A minibinder for archaeal Spt5

The binder covers a surface of the archaeal transcription elongation factor Spt5 made of an exposed beta strand and neighbouring loops, with a mix of aromatic, aliphatic and charged side chains.

Target sequence: MPDKPQTQLYAVKVTNGQEKTVAEMLADKAKIEHISVLAILAPSELKGYIIIESVNPHMVDELIRGVRYARERVQGTVSPQEVEHYLETKPAIEGLTEGTLVDVVAGPFKGMQAKVVRVDTSKEEVTIEILEAAFSLPITVHADYVREVKGAN

Starting binder, 93 residues: MTREEAKEIARRYKREHPGMELLFPLFMPKNGLLFVAFRDGDDYYVFVITDDGAVFRIEAESEELAKLAIAFVGGVDPDFVRERVDDFEDVLQ

Modelled complex:
């Protein structure tokens, strides 16, 4: 097994709105054609681009060749700090237990506080009860849409 | 989301939950919200689908409480929800 080859991060320009589709197509192509890439990232905050981790740019170019909606690799590399910024969404299910106070960060309840009443780790879902509602409103949502309120309790 | 996209989403939810009775879809395009309400015996469920693809599932003990929850989420008067069922005829068949 070779010594740990250094990898770098590359940006690939894609058709706006097709970032996830392209990422899935590239992942399938890499698997079928045995093209060695380490990771393919489609951060929701990065429109018109996806990030590919590879040992060299030629693997990225081979991967994107002929793939619909994948346009071109951006010259140069992307710094790890730029990628960390886009990836700073913590797994919300980790550390969430019944009674945890959370903020809702997406959807129509964005900005509201809720209390966790049930956790389903296998589905990565939580059931929460909105504190601002005048009646019982149990809502099940993917854990990515809530964030623990630090310093509460 | 467009009205046609909302119809297709509602059809998909009906297909994906054949063991539950579809009560109604309700599309609020101004808010970017689609509601798809189901009954499963004595239990009621409302899926809330947003423009950005987030999905929330509301549990209610009655159809009236489900409609009250929809009104709360949509920021509308409960009477609006009680008096209106969105006309997605293809979905309700």
């Amino acid at each position: 097994m070779p010594d740990k080859p250094q990898t770098q991060l590359y940006a690939v320009k894609v058709t706006n709105g097709q970032e996830k589709t392209v990422a899935e197509m590239l992942a399938d192509k890499a698997k079928i054609e045995h093209i060695s890439v380490l990771a393919i990232l489609a951060p929701s905050e990065l429109k018109g681009y996806i990030i590919i981790e590879s040992v060299n740019p030629h693997m990225v170019d081979e991967l994107i060749r002929g793939v619909r909606y994948a346009r071109e690799r951006v010259q140069g590399t992307v710094s790890p700090q730029e990628v960390e910024h886009y990836l700073e969404t913590k797994p919300a299910i980790e550390g969430l237990t019944e009674g945890t106070l959370v903020d809702v960060v997406a959807g129509p309840f964005k900005g509201m506080q809720a209390k966790v009443v049930r956790v389903d780790t296998s589905k990565e879902e939580v059931t929460i009860e909105i504190l601002e509602a005048a009646f019982s409103l149990p809502i099940t949502v993917h854990a990515d849409y809530v964030r623990e309120v630090k310093g509460a309790n | 989301m467009t009205r046609e996209e909302a119809k297709e989403i509602a059809r998909r939810y009906k297909r994906e939950h054949p063991g539950m009775e579809l009560l109604f879809p309700l599309f609020m395009p101004k808010n970017g919200l689609l509601f798809v309400a189901f009954r499963d015996g004595d239990d009621y469920y409302v899926f809330v689908i947003t423009d950005d693809g987030a999905v929330f599932r509301i549990e209610a003990e009655s159809e009236e409480l489900a409609k009250l929850a929809i009104a709360f989420v949509g920021g509308v008067d409960p009477d609006f929800v009680r008096e209106r069922v969105d006309d997605f005829e293809d979905v309700l068949q």

All structures and binding effects here are computed rather than measured, so they may be mistaken. Each variant is made from, and compared with, the best design so far, which I call the template.

1. F56Q and V73W. Binder Phe56, on strand 4, lies against target Ala106, Gly107, Pro108, Phe109, Ile139 and Val141, and binder Val73, on helix 2, meets the same proline and phenylalanine. Set against the template, this variant is predicted to be a far weaker binder. No reliable bound arrangement emerges. A polar glutamine probably suits this greasy patch poorly, and tryptophan may crowd it, but the effects cannot be separated.

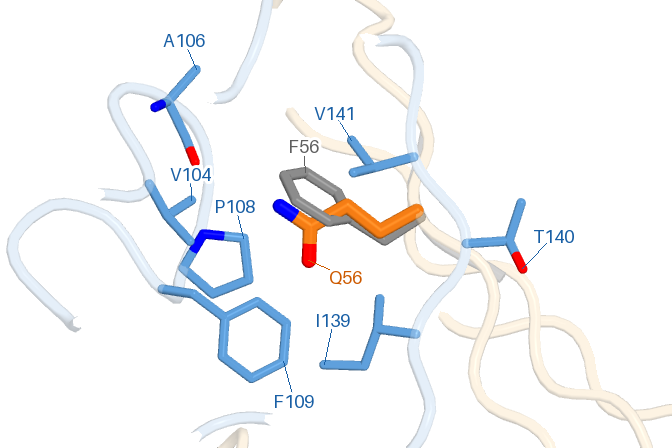
F56Q overlaid on the template's pose, with the old side chain gray, the new one orange, and target Val104, Ala106, Pro108, Phe109, Ile139, Thr140 and Val141 blue. These views use one predicted model apiece and draw its polar contacts as dashes; some don't hold up in repeat predictions, and the text doesn't count them.

2. V73L and V85E. Binder Val73 touches target Pro108 and Phe109, while binder Val85, on helix 3, has no lasting target contact. Following these changes, the binder is expected to bind more weakly. The leucine keeps both partners and the glutamate finds none, but binder Phe72 loses target Phe109. Leucine may nudge its neighbour aside, or the new charge may disturb the binder's fold.

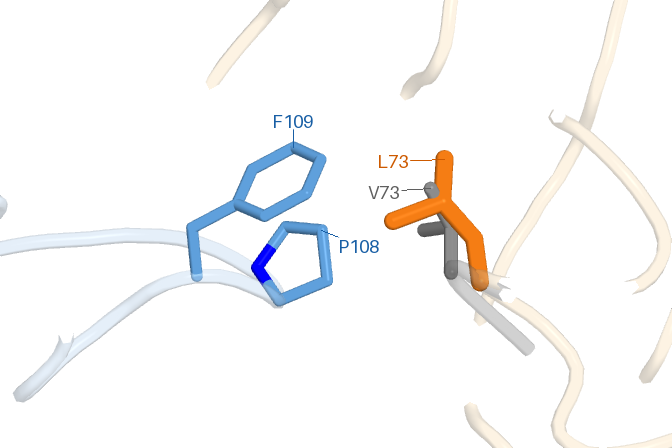
V73L beside target Pro108 and Phe109.

3. R57Y and L68H. Binder Arg57, on strand 4, forms a salt bridge with target Glu125 and pairs backbones with target Thr140. Binder Leu68, on helix 2, rests on target Phe135. For predicted binding, the pair is highly detrimental. Tyrosine keeps the backbone pairing and hydrogen bonds to the glutamate, and histidine still reaches the phenylalanine. Losing the positive charge is a plausible cost, though the histidine may share the blame.

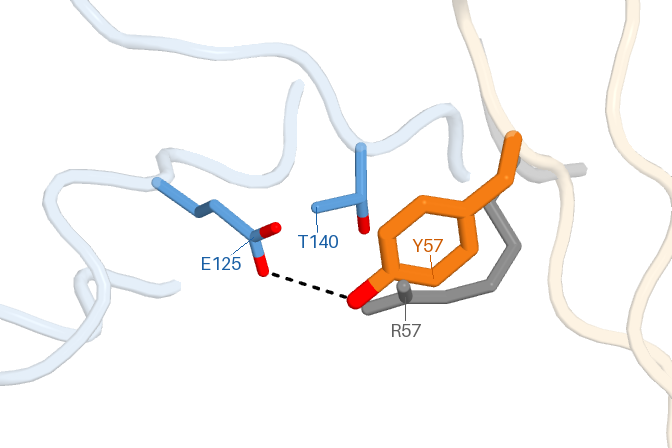
R57Y with target Glu125 and Thr140.

4. A54L and V73I. Binder Ala54, on strand 4, touches target Tyr145, and binder Val73 sits on target Pro108 and Phe109. With both changes, the complex is predicted to be about as stable as before. Leucine additionally reaches target Ala106, and isoleucine keeps valine's partners. There seems to be room for the extra bulk, but without a clear gain the template stays.

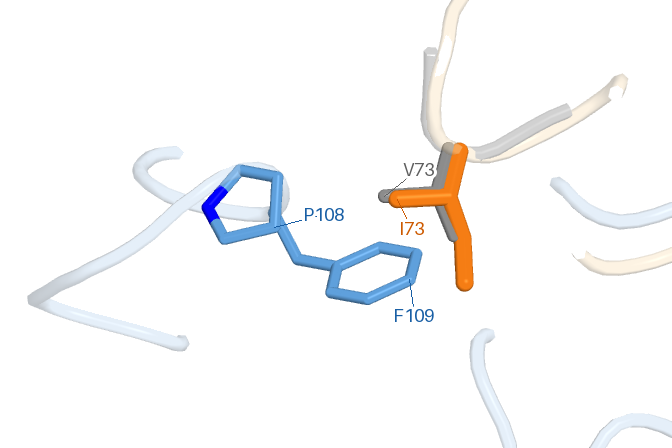
V73I against target Pro108 and Phe109.

5. L68P and A69K. On binder helix 2, Leu68 contacts target Phe135, and its neighbour Ala69 only grazes target Phe135 and Leu137. These changes sharply decrease the binder's predicted affinity. The variant cannot be placed on the target with confidence. Proline lacks the backbone NH that a helix needs, and lysine brings a long, charged chain toward hydrophobic residues, so either could be responsible.

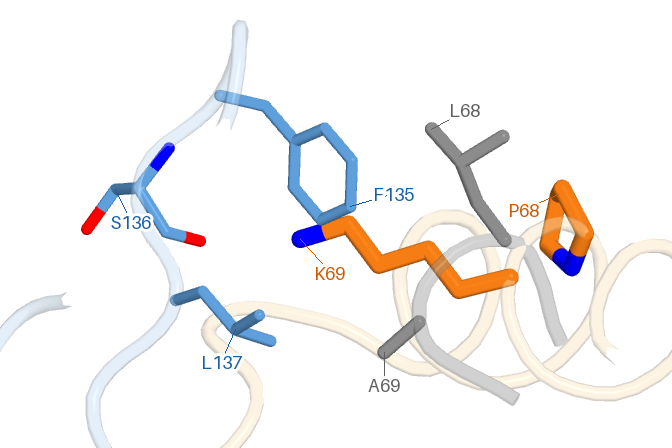
L68P and A69K overlaid on the template's pose, near target Phe135, Ser136 and Leu137.

6. F56I and A69E. Binder Phe56 covers the patch around target Pro108 and Ile139, while binder Ala69 brushes target Phe135 and Leu137. Compared with the template, this variant is modelled as a much weaker binder. Its position on the target is uncertain. Isoleucine is hydrophobic but may not replace a broad ring, and glutamate could be costly to bury.

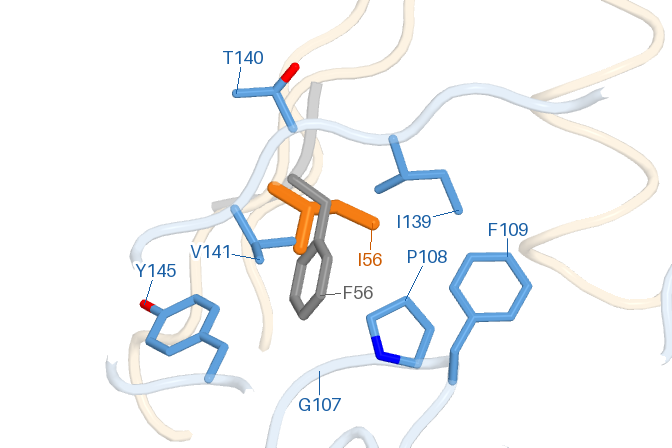
F56I among target Gly107, Pro108, Phe109, Ile139, Thr140, Val141 and Tyr145.

7. D52E and L65H. Neither binder Asp52, in a loop, nor binder Leu65, on helix 2, touches the target consistently. After these changes, the binder is predicted to bind more strongly, and this becomes the template. Histidine lies against target Phe135 and Ser136 and hydrogen bonds to the serine's backbone, while glutamate skims target Thr15 and Tyr69. Binder Ile58 and Phe72 also pick up target Leu137 and Met112, respectively. The histidine's polar ring looks well suited to this loop, although neither change is tested alone.

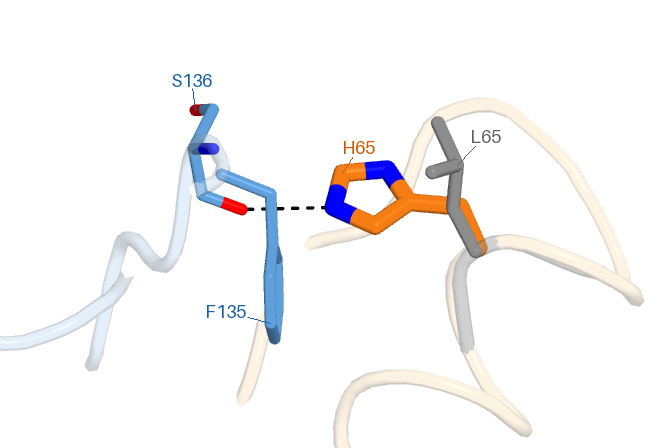
L65H, with the old binder overlaid on the new pose, beside target Phe135 and Ser136.

8. V55D and F56W. On binder strand 4, Val55 lightly touches target Gln18, Thr140 and Val141, next to Phe56 on its hydrophobic patch. For modelled binding, the combination is detrimental. Tryptophan keeps the ring's contacts and adds target Ala106, whereas aspartate has no steady partner. Aspartate is a poor strand former and may loosen this segment, or the larger ring may fit awkwardly.

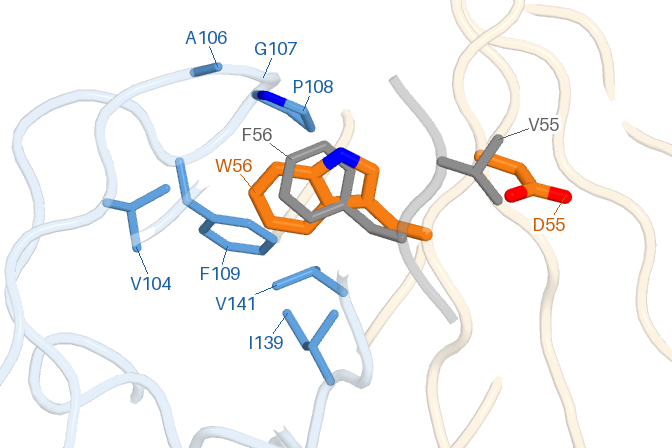
V55D and F56W, with target residues including Ala106, Pro108, Phe109, Ile139 and Val141.

9. V48A and E59Q. Binder Val48, on strand 3, just reaches target Pro108. Binder Glu59, on strand 4, forms a salt bridge with target Arg118 and both touches and pairs backbones with target Pro138. If the binder acquires these changes, the complex is expected to be far less stable. Glutamine retains only the backbone bond, alanine falls short of the target, and binder Ile58 loses target Leu137. The missing charge pair probably matters, but the smaller alanine could also weaken the binder's own packing.

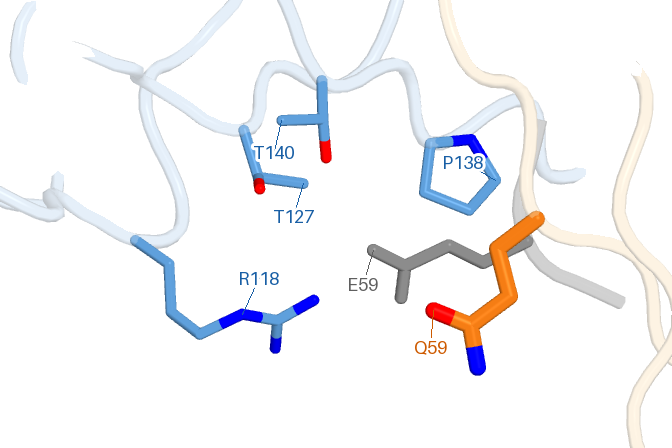
E59Q with target Arg118, Thr127, Pro138 and Thr140.

10. R57K and L68K. Binder Arg57 engages target Glu125 and Thr140, and binder Leu68 leans on target Phe135. These changes leave predicted affinity essentially unaltered and are not kept. Binder Lys57 holds the threonine without the salt bridge, so that bridge appears dispensable. Binder Lys68 still meets the phenylalanine, presumably through its hydrocarbon stem.

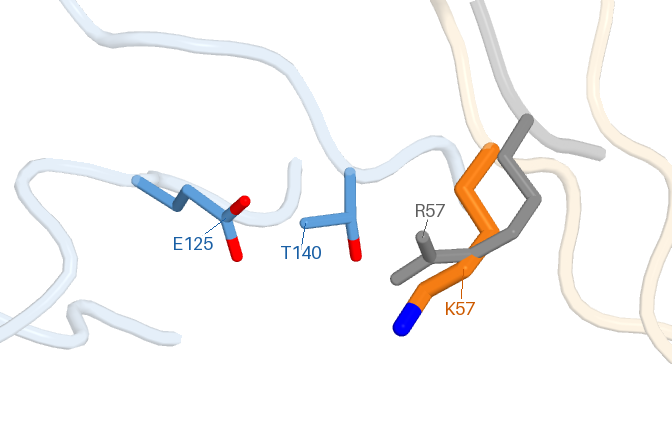
R57K beside target Glu125 and Thr140.

11. L68W and F72N. Binder Leu68 touches target Phe135, while binder Phe72, a helical turn away, spans target Phe109, Met112, Ala133, Phe135 and Leu137. The variant is computed to be a roughly equivalent binder, so the template stands. Both new side chains touch only target Phe135. Binder Phe56 gains target Val104 and Ala106, and binder His65 trades target Ser136 for Leu137. This repacking may offset the lost ring.

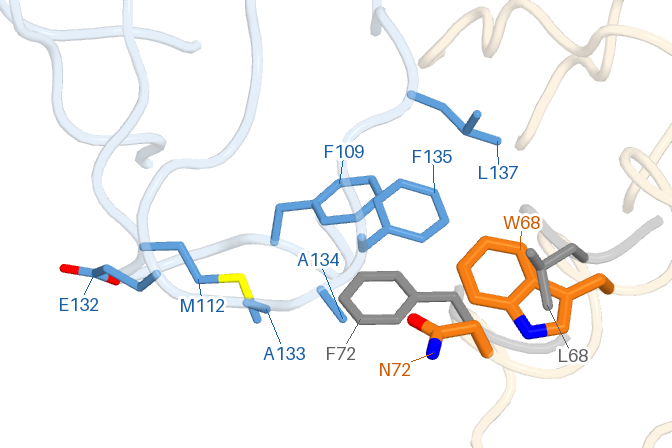
L68W and F72N, with target residues including Phe109, Met112, Ala133, Phe135 and Leu137.

12. H65I and F72E. Binder His65 contacts target Phe135 and Ser136, and binder Phe72 spreads over the adjoining hydrophobic surface. Following these changes, the binder is predicted to bind about as strongly as before, and neither is kept. Isoleucine meets target Leu137, and glutamate only target Phe135. Binder Phe56 again gains target Val104 and Ala106, and binder Val73 reaches target Phe135. The ring at binder position 72 seems replaceable despite its broad contacts.

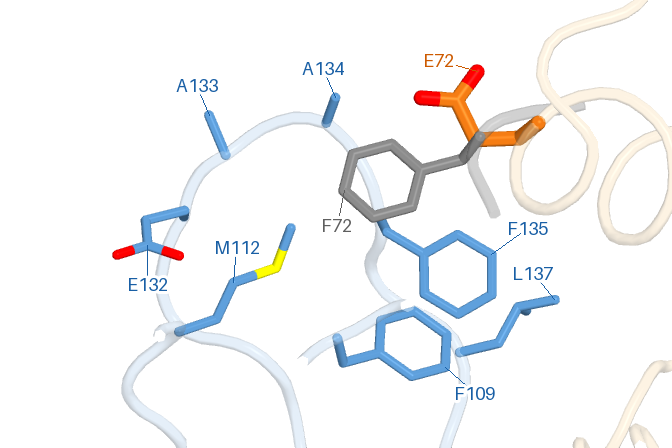
F72E, with target residues including Phe109, Met112, Glu132, Phe135 and Leu137.

13. L22P and L68K. Binder Leu22, on strand 1, makes no sustained target contact, and binder Leu68 sits on target Phe135. For computed binding, this pair is detrimental. Lysine keeps that contact and proline makes none, but binder Glu59 and Phe72 lose their packing against target Pro138 and Met112, respectively. Since L68K is tolerated in variant 10, the likelier cause is proline distorting the binder's sheet.

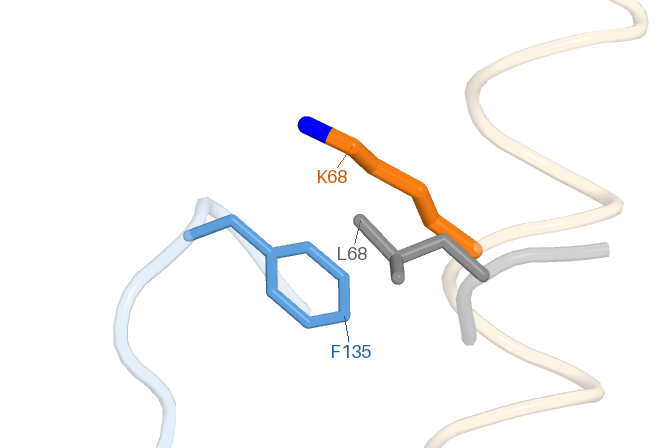
L68K next to target Phe135.

14. A54M and L68K. Binder Ala54 and Leu68 touch target Tyr145 and Phe135, respectively. Once the binder acquires both changes, the complex is predicted to be more stable, and both enter the template. Methionine reaches target Ala106 and Gly107 as well as Tyr145, which binder Phe56 now also touches. Lysine keeps leucine's partner. The flexible methionine plausibly fills out the patch, though its effect is not isolated.

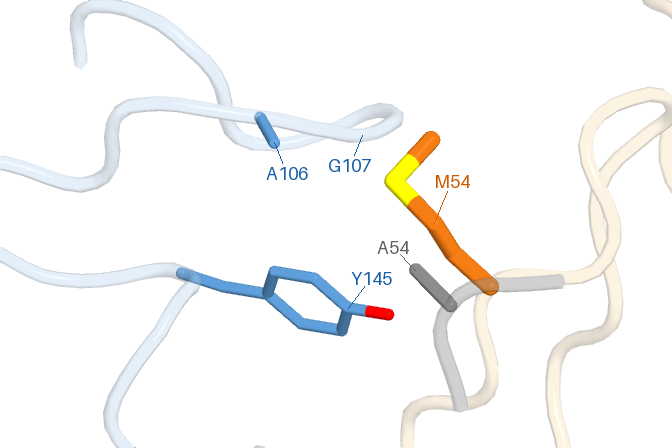
A54M with target Ala106, Gly107 and Tyr145.

15. V73T and G74L. On binder helix 2, Val73 contacts target Pro108 and Phe109, while binder Gly74 has no regular target partner. The changes increase predicted affinity and are carried forward. Threonine, similar in shape to valine, keeps both contacts, and binder Phe72 picks up target Glu132 and renews its contact with target Phe109. Leucine stays off the target, but replacing glycine may steady the helix. The gain could come from either change.

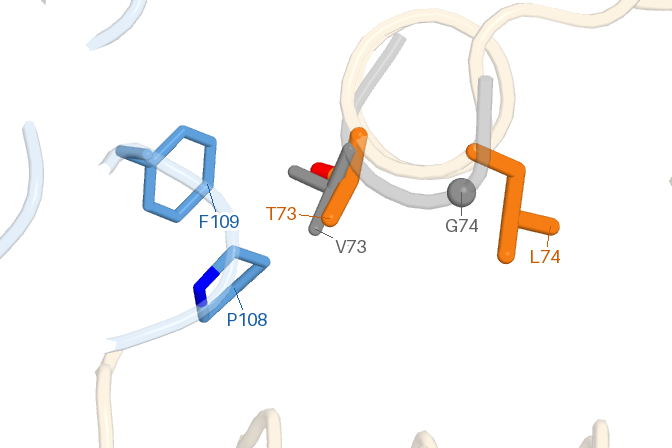
V73T and G74L, with the old binder overlaid on the new pose, near target Pro108 and Phe109.

16. E5D and I58V. Binder Glu5, on helix 1, forms a salt bridge with target Arg68. Binder Ile58, on strand 4, skims target Phe109, Leu137, Pro138 and Ile139. Against the template, this variant is predicted to be about equivalent, and it is not kept. The shorter aspartate loses the bridge, binder Asp51 loses its backbone hydrogen bond to the same arginine, and valine no longer reaches target Phe109. These contacts apparently contribute little.

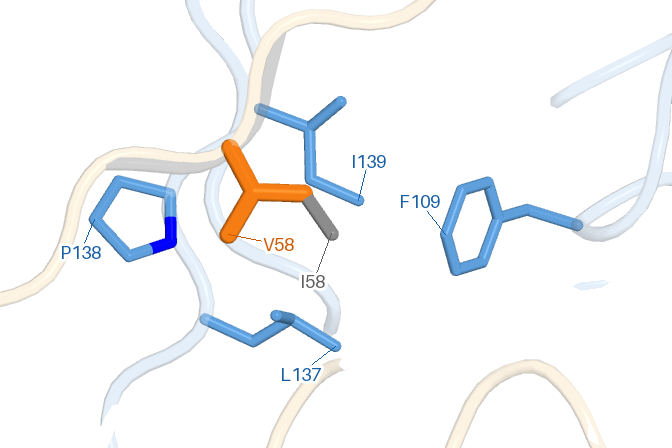
I58V with target Phe109, Leu137, Pro138 and Ile139.

The best design overall is variant 15, which carries D52E, A54M, L65H, L68K, V73T and G74L. It has a confidently modelled interface and is predicted to bind far better than the start.

Final sequence: MTREEAKEIARRYKREHPGMELLFPLFMPKNGLLFVAFRDGDDYYVFVITDEGMVFRIEAESEEHAKKAIAFTLGVDPDFVRERVDDFEDVLQ

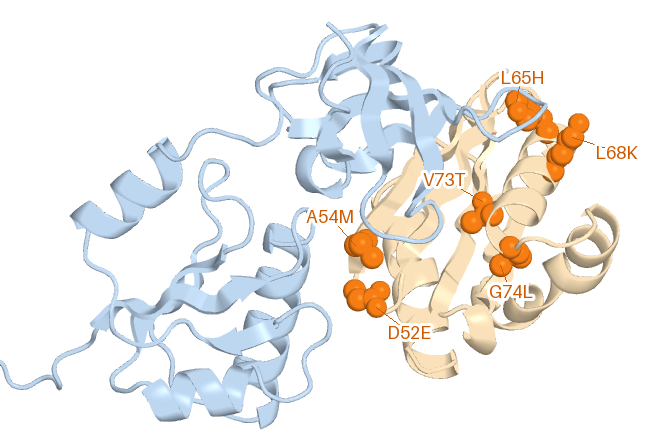
The final complex, with the target pale blue, the binder pale orange, and side chains that differ from the start as orange spheres.

For this target, the predictions favor a binder strand whose positions 57 and 59 pair backbones with target Thr140 and Pro138. Along it they favor methionine at 54 and phenylalanine at 56 over the hydrophobic patch around target Pro108 and Tyr145, arginine or lysine at 57, and glutamate at 59 facing target Arg118. On binder helix 2, they favor histidine at 65 (gained alongside Glu52), a small residue at 69, a beta-branched one at 73 and leucine at 74. Binder position 68 accepts leucine, lysine or tryptophan against target Phe135, and 72 tolerates polar replacements. The predictions argue against proline in the binder's helix or sheet, charges at 55 or 69, a neutral 59, and losing the ring at 56. Because every variant pairs two changes, each single-position preference remains an inference.